# Mutating an antibody Fv against a HicB-like antitoxin

Target, a HicB-like antitoxin domain-containing protein from Sphingomonadaceae: MTHYIGVVHKDADSSYGIAFPDLPGCFSAGESLAELERNAIEALELFLDGEDVEAFPASDMTDIRAGLPEDDQGAMLMAVPFVRSGGRTVRVNFTVDAATLAAIDAAAKRRKLSRSAFLVSAAHNEMSGAH

Starting Fv: VH: EVQLVQSGAEVKKPGASVKVSCKASGYTYQKSFLYWVRQAPGQGLEWIGEIKTKSGKTNFNEKFKSRATLTVDTSTSTAYLELSSLRSEDTAVYYCARIRKEIYWGQGTLVTVSS VL: DIQMTQSPSSLSASVGDRVTITCKASQNILNQLAWFQQKPGKAPKGLIRSANILESGVPSRFSGSGSGTDFTLTISSLQPEDFATYYCQQLYRLPFTFGQGTKVEIK

The predicted pose of the binder on its target:
Amino acid sequence: MTHYIGVVHKDADSSYGIAFPDLPGCFSAGESLAELERNAIEALELFLDGEDVEAFPASDMTDIRAGLPEDDQGAMLMAVPFVRSGGRTVRVNFTVDAATLAAIDAAAKRRKLSRSAFLVSAAHNEMSGAH
Amino acid sequence: EVQLVQSGAEVKKPGASVKVSCKASGYTYQKSFLYWVRQAPGQGLEWIGEIKTKSGKTNFNEKFKSRATLTVDTSTSTAYLELSSLRSEDTAVYYCARIRKEIYWGQGTLVTVSS
Amino acid sequence: DIQMTQSPSSLSASVGDRVTITCKASQNILNQLAWFQQKPGKAPKGLIRSANILESGVPSRFSGSGSGTDFTLTISSLQPEDFATYYCQQLYRLPFTFGQGTKVEIK
Repeated sequence: MTHYIGVVHKDADSSYGIAFPDLPGCFSAGESLAELERNAIEALELFLDGEDVEAFPASDMTDIRAGLPEDDQGAMLMAVPFVRSGGRTVRVNFTVDAATLAAIDAAAKRRKLSRSAFLVSAAHNEMSGAH
Repeated sequence: EVQLVQSGAEVKKPGASVKVSCKASGYTYQKSFLYWVRQAPGQGLEWIGEIKTKSGKTNFNEKFKSRATLTVDTSTSTAYLELSSLRSEDTAVYYCARIRKEIYWGQGTLVTVSS
Repeated sequence: DIQMTQSPSSLSASVGDRVTITCKASQNILNQLAWFQQKPGKAPKGLIRSANILESGVPSRFSGSGSGTDFTLTISSLQPEDFATYYCQQLYRLPFTFGQGTKVEIK
């Protein structure tokens, strides 16, 4: 999963903005950070639609921060996933220790979710930048 | 392979409105950022605004926000810039552009505003 | 708004000369700068994206450098077809402003 690092800006009397150093012209805005994130995911989808992501190499968050000027060192950075809208289900396999799998299954059961639904939900939460 | 084809030149009187079209050609029309730029005769380039074709969300240069409208007709793969309350200073070539790996430009549409 | 200032406004040079055009942003725009070439009566044509990445089909005599506020477009050996006006554009914050242009004339 490719993530692009966005630099978040907020004027005192305006909405949030996000620009992507690796994707010139890919910009988005939102009235809240949650809205900004959703709109940024859409912006990546639109900007990269039909493009090979290898033509737009993604920099690591550490490299982006190191390259920011001193005045921008306090800027919030957001890792935004690039997700192509495919819509098809694909089988995947994981290797995980038995104790961890049992914990996953217990957590899924508490939420009345299948293992697959729980794992997809957890992955979406992680990709949203909540952490 | 994607081309942006704009509508023909327009002559308008002050106070009128103009609507410039920008059609994406090709069977693989892709959703993208479309932005609009104008260039007055002998002058540089001025960014007007943009539209995200999937959601219809727009952002404008504040200078144009009260007079400009950007829309997309998905059934025809055509974007529109409408500029109202025209003044002689609005005489310019209007370009649409599509942001991708490269920025693809339409051929331009001359709008002349004169009495 | 971020102001983009190009230098010089115009220049004359001979075929084979090295030509340098500068673009200065009024605030930090990271690497979010594009260079365009425009010939009379034509739409602009992209040359450089992300300050230093050459667009497809652009001759290797064109190069870009810089980051932050100071950017340079270089033509290493000027050719007759390079007679045009050149613009920079910042793509960091709305509105996406352009430099005023640099007209390159062949002596």

Binder residues carry H: or L: for the heavy or light chain, and unprefixed residues belong to the target. Numbering is sequential along each chain. All structures and binding effects here were computed, not measured.

In the starting model, CDR-H1 and CDR-H2 lay along a helical stretch from Asn39 to Phe47, where Glu42 and Glu45 bordered hydrophobic Leu46. CDR-H3 reached Asp49, Glu51 and Phe56. The light chain covered the loop carrying Pro21, Pro24 and Gly25, the strand residues Ala19 and Phe27, and a patch around Leu68. Each step was compared with the reference, the best design up to that point.

## Step 1: L:Leu94Pro

The predicted verdict on L:Leu94Pro was improved binding, and the variant became the reference. Both side chains rested against Phe27, but with proline in CDR-L3, L:Phe96 gained packing on Gly25 and H:Lys52 a hydrogen bond to the Phe27 backbone. Proline restricts the backbone and may have held the loop in a better-fitting shape.

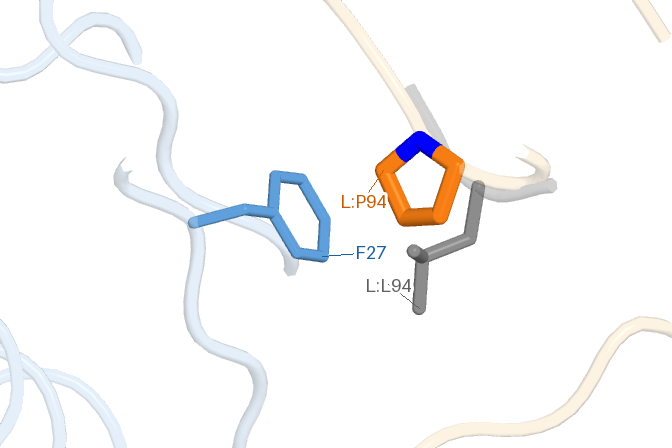
L:Leu94Pro beside Phe27, with the old side chain gray, the new one orange and the target blue. The close-ups each come from a single predicted structure, whose polar contacts are dashed; the text goes by what most predictions agree on, which may be fewer bonds.

## Step 2: H:Thr53Ala

With H:Thr53Ala, modelled binding held steady, and the mutation was not kept. This CDR-H2 residue only grazed Leu46 in either form, so the threonine probably contributed little.

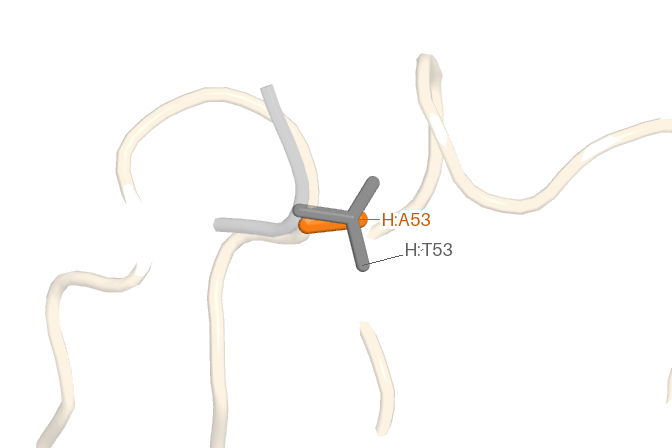
H:Thr53Ala, with no target residue near enough to draw.

## Step 3: L:Ser50Ala

The L:Ser50Ala variant was predicted to be about as able to bind as the reference, which stayed. Serine and alanine in CDR-L2 both merely brushed Pro24, suggesting that the hydroxyl was dispensable. H:Ile99 lost its packing against Phe47 at no evident cost.

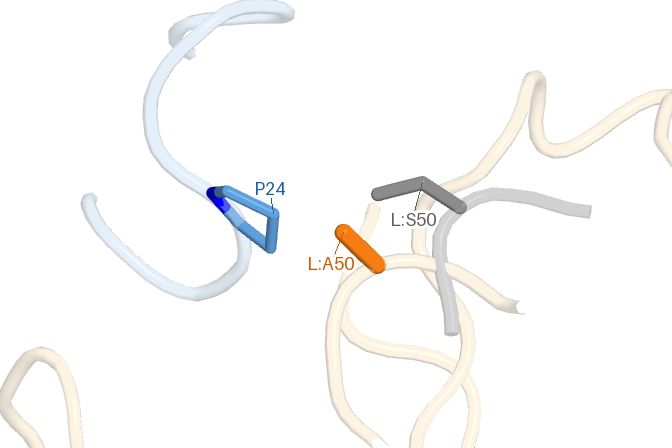
L:Ser50Ala near Pro24.

## Step 4: L:Leu30Val and L:Leu91Ser

For L:Leu30Val with L:Leu91Ser, the computed verdict was far worse binding, and both were dropped. L:Leu30 in CDR-L1 had lain against Pro21 and Pro69. L:Leu91 in CDR-L3 had covered Pro24 and Gly25, with a main-chain hydrogen bond to the latter.

The variant could not be placed reliably on the target. Shortening both leucines plausibly removed needed hydrophobic contact, but neither mutation could be blamed alone.

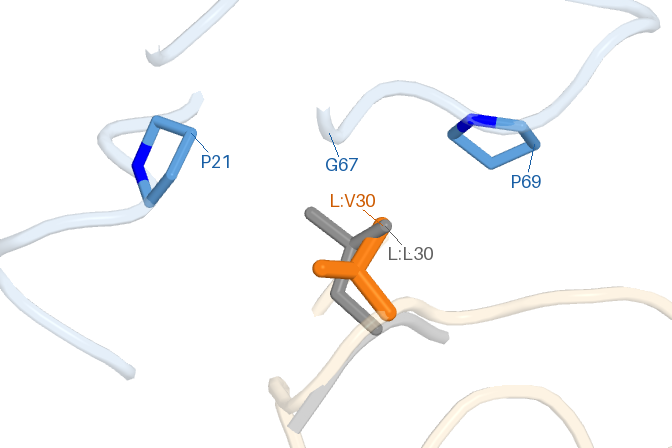
L:Leu30Val with Pro21, Gly67 and Pro69.

## Step 5: H:Lys31Asn and L:Pro94Ala

With H:Lys31Asn and L:Pro94Ala, predicted binding weakened sharply, so the reference stood. H:Lys31 in CDR-H1 had packed against Leu46, and L:Pro94 against Phe27. No trustworthy pose emerged to show the new contacts. Asparagine lacks lysine's long aliphatic stem and alanine lacks proline's rigidity; either loss could have mattered.

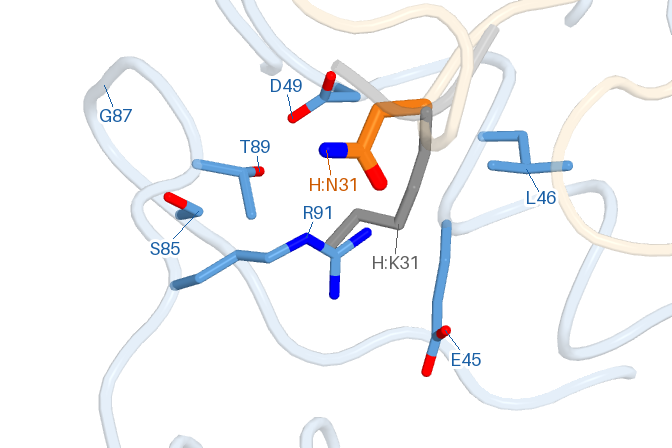
H:Lys31Asn with target residues including Glu45, Leu46 and Asp49.

## Step 6: H:Ser55Arg, H:Lys57Ile and L:Gln32Ser

Together, H:Ser55Arg, H:Lys57Ile and L:Gln32Ser were predicted to leave the Fv better able to bind, and all were carried forward. In CDR-H2, H:Ser55 had hydrogen-bonded to Glu42. Arginine lay along that glutamate, formed a salt bridge with it and hydrogen-bonded to Asn39, although it approached the like-charged Arg38. H:Ile57 remained peripheral, as the lysine had been.

In CDR-L1, L:Ser32 kept the glutamine's contact with Pro24 but lost its packing and hydrogen bond at Pro21. Elsewhere, new hydrogen bonds joined H:Arg100 to the Gly50 backbone and L:Arg93 to His9. The salt bridge was an attractive explanation, though it was not tested alone.

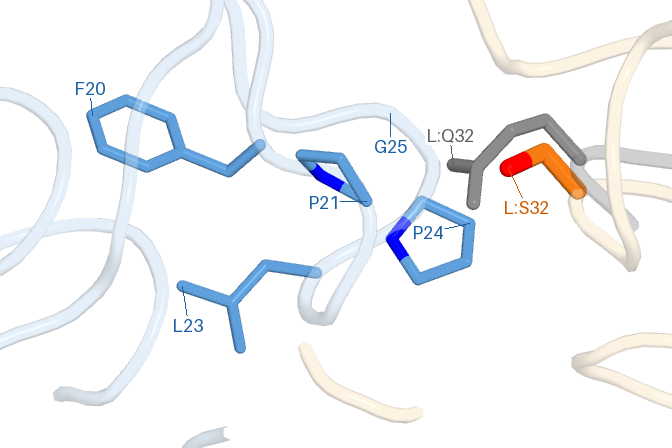
L:Gln32Ser beside Phe20, Pro21, Leu23, Pro24 and Gly25.

## Step 7: H:Tyr35Gly

The modelled verdict on H:Tyr35Gly was worse binding, and tyrosine was retained. Neither residue made a consistent target contact, so the contacts did not explain the loss. Removing the ring may have left the neighbouring loops less well supported.

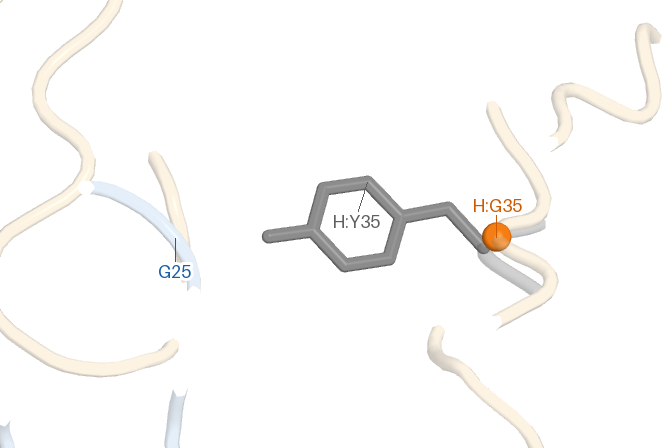
H:Tyr35Gly near Gly25.

## Step 8: H:Arg100Val

With H:Arg100Val, computed binding stayed about level, and the reference was unchanged. The CDR-H3 arginine had hydrogen-bonded to the backbone of Asp49 and Gly50 and paired with Glu51. Valine instead packed against Phe47 and Glu51, while H:Arg98 picked up the Asp49 backbone. These replacements apparently offset the lost polar contacts.

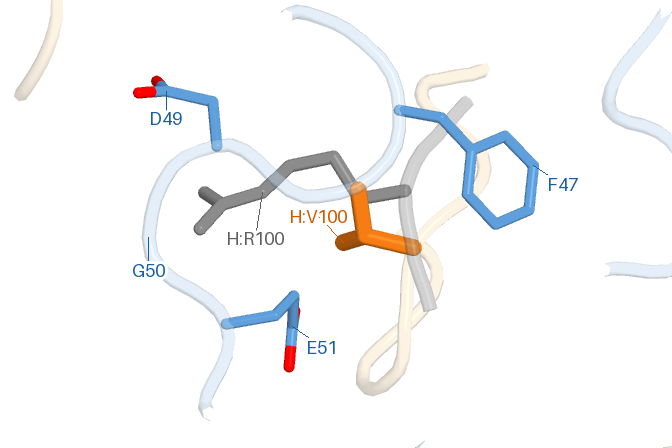
H:Arg100Val among Phe47, Asp49, Gly50 and Glu51.

## Step 9: L:Leu30Phe

The L:Leu30Phe variant was predicted to be far better able to bind, and it became the reference. Leucine had touched Pro21 and Pro69. Phenylalanine kept Pro21 and exchanged Pro69 for Ile64, Gly67 and Leu68, while L:Tyr92 settled against Ala19 and Pro21. The larger ring probably filled this hydrophobic patch more completely.

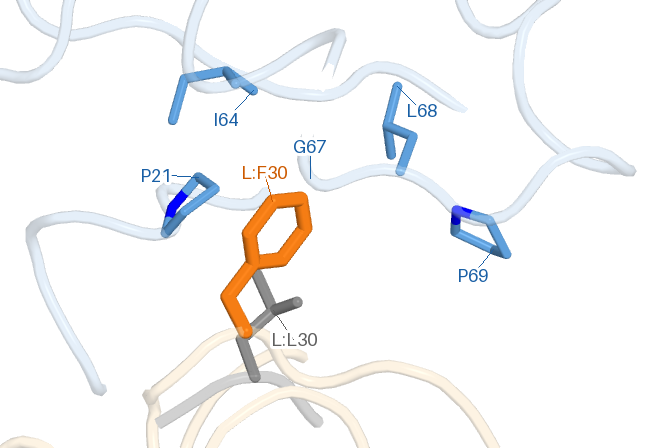
L:Leu30Phe with Pro21, Ile64, Gly67, Leu68 and Pro69.

## Step 10: H:Lys101Ala and L:Ser32Thr

For H:Lys101Ala with L:Ser32Thr, the predicted verdict was improved binding, and both joined the reference. Alanine in CDR-H3 preserved the contact with Phe56, though the backbone hydrogen bond to Glu51 disappeared. L:Ser32, which by then hydrogen-bonded to the Pro21 backbone and touched Pro24, gave way to a threonine that packed against both prolines.

L:Phe30 also reached Val7, and L:Arg49 bonded to the Ala55 backbone. Threonine's extra methyl may have suited the proline rings, but the two mutations' shares were not separated.

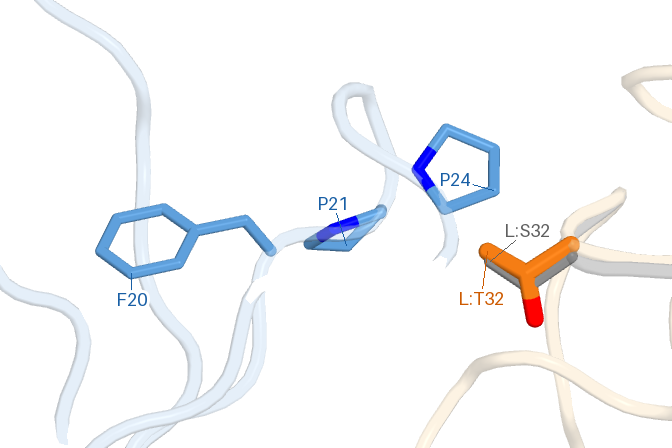
L:Ser32Thr beside Phe20, Pro21 and Pro24.

## Step 11: H:Arg55Lys, H:Ala101Glu and L:Phe30Ser

With H:Arg55Lys, H:Ala101Glu and L:Phe30Ser, modelled binding weakened greatly, and none was kept. H:Lys55 preserved the Glu42 salt bridge but lost the bond to Asn39. H:Glu101 touched Ala55 as well as Phe56, yet brought negative charge close to Glu51. L:Ser30 gave up the ring's hydrophobic contacts and only skimmed Pro21. Lost packing and charge repulsion were both plausible causes.

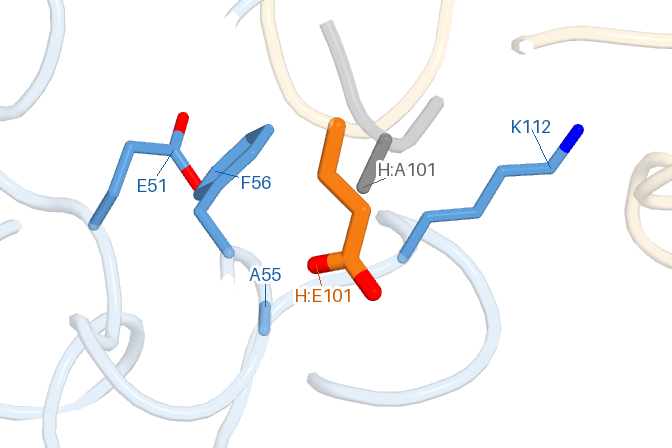
H:Ala101Glu near Glu51, Ala55, Phe56 and Lys112, with the old binder laid onto the new pose.

## Step 12: L:Leu91Asp

L:Leu91Asp was predicted to leave the Fv less able to bind, so leucine stayed. Aspartate retained the Pro24 contact and the main-chain hydrogen bond with Gly25, but no longer packed against that glycine. Stripping water from a carboxylate is costly, and this uncharged loop probably offered little in return.

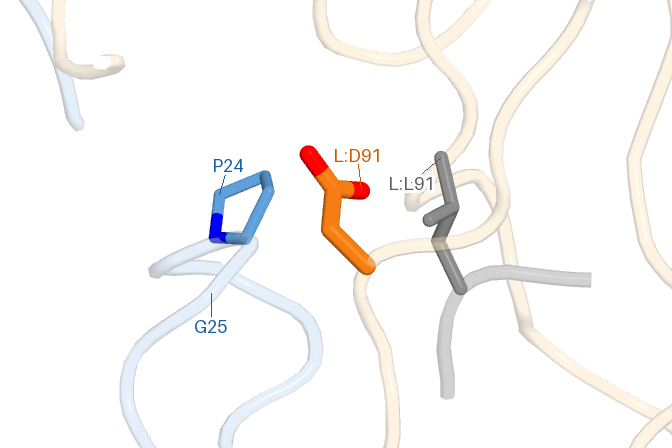
L:Leu91Asp against Pro24 and Gly25.

## Step 13: L:Asn31His, L:Tyr92Lys and L:Phe96Leu

The computed verdict on L:Asn31His, L:Tyr92Lys and L:Phe96Leu was much worse binding, and the set was discarded. L:His31, like the asparagine, hardly met Pro21. In CDR-L3, L:Tyr92 had covered Ala19 and Pro21, whereas lysine only grazed Ala19 and Phe27. L:Leu96 contacted Phe27 in place of Gly25.

L:Phe30 also lost Ile64, L:Leu91 its packing on Gly25, and L:Arg93 its packing on Phe27. Removing two aromatic rings may have loosened the light-chain interface, though no single mutation was isolated.

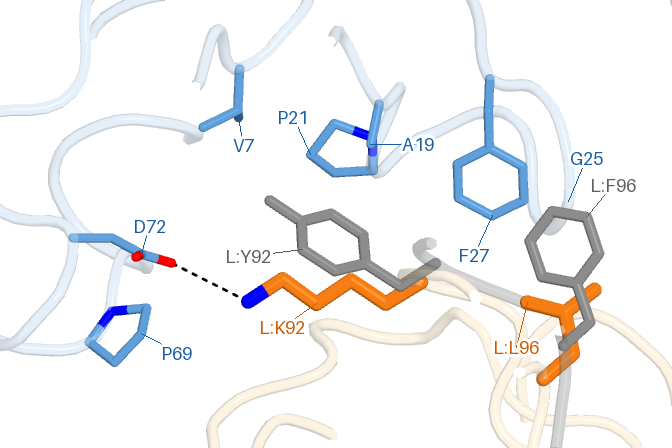
L:Tyr92Lys and L:Phe96Leu with target residues including Ala19, Pro21, Gly25 and Phe27.

## Step 14: H:Ala101Glu and L:Tyr92Ile

With H:Ala101Glu and L:Tyr92Ile, predicted binding fell steeply, and the reference stood. Glutamate again kept Phe56, added Ala55 and sat near Glu51. Isoleucine held the tyrosine's contacts with Ala19 and Pro21. H:Arg100 gained a salt bridge to Glu51, but H:Lys54 lost its own to Glu45, and H:Phe33 left Leu46.

Both variants carrying H:Glu101 fared badly, consistent with repulsion, although the missing tyrosine ring could also have contributed here.

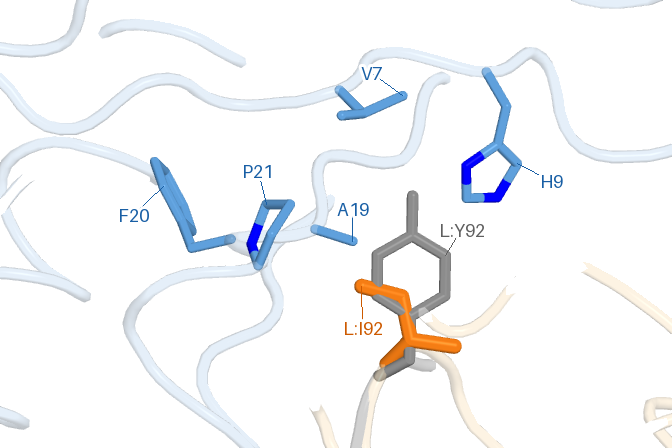
L:Tyr92Ile with Val7, His9, Ala19, Phe20 and Pro21.

## The final design

The best design came from step 10 and was predicted to bind far better than the start. It carried H:Ser55Arg, H:Lys57Ile, H:Lys101Ala, L:Leu30Phe, L:Gln32Thr and L:Leu94Pro.

Final Fv: VH: EVQLVQSGAEVKKPGASVKVSCKASGYTYQKSFLYWVRQAPGQGLEWIGEIKTKRGITNFNEKFKSRATLTVDTSTSTAYLELSSLRSEDTAVYYCARIRAEIYWGQGTLVTVSS VL: DIQMTQSPSSLSASVGDRVTITCKASQNIFNTLAWFQQKPGKAPKGLIRSANILESGVPSRFSGSGSGTDFTLTISSLQPEDFATYYCQQLYRPPFTFGQGTKVEIK

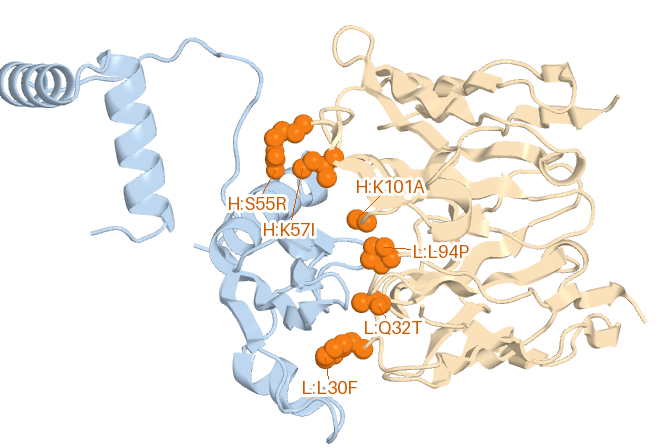
The final complex, with the target pale blue, the binder pale orange and side chains that differ from the start as orange spheres.

## What this target wants from a binder

On the light chain, the predictions favored hydrophobic packing. The clearest evidence supported an aromatic L:Phe30 between Pro21 and the Ile64 to Leu68 patch, a rigid L:Pro94 against Phe27, and a nonpolar L:Leu91 over Pro24 and Gly25. Support for a compact L:Thr32 and aromatic L:Tyr92 and L:Phe96 came only from combined mutations.

On the heavy chain, the favored model set H:Phe33 against Leu46 and Phe47, with basic residues facing the acids: H:Lys54 at Glu45, H:Arg55 at Glu42 and H:Arg98 at Glu51. Small, neutral H:Ala101 sufficed beside Phe56. H:Tyr35, which hydrogen-bonded to the Gly25 backbone in the final model, was worth keeping, whereas H:Thr53, H:Arg100 and L:Ser50 tolerated the replacements tried.

The predictions argued against putting an acid over Pro24 and Gly25 and, less directly, against placing one near Glu51 or shrinking the hydrophobic side chains around Pro21.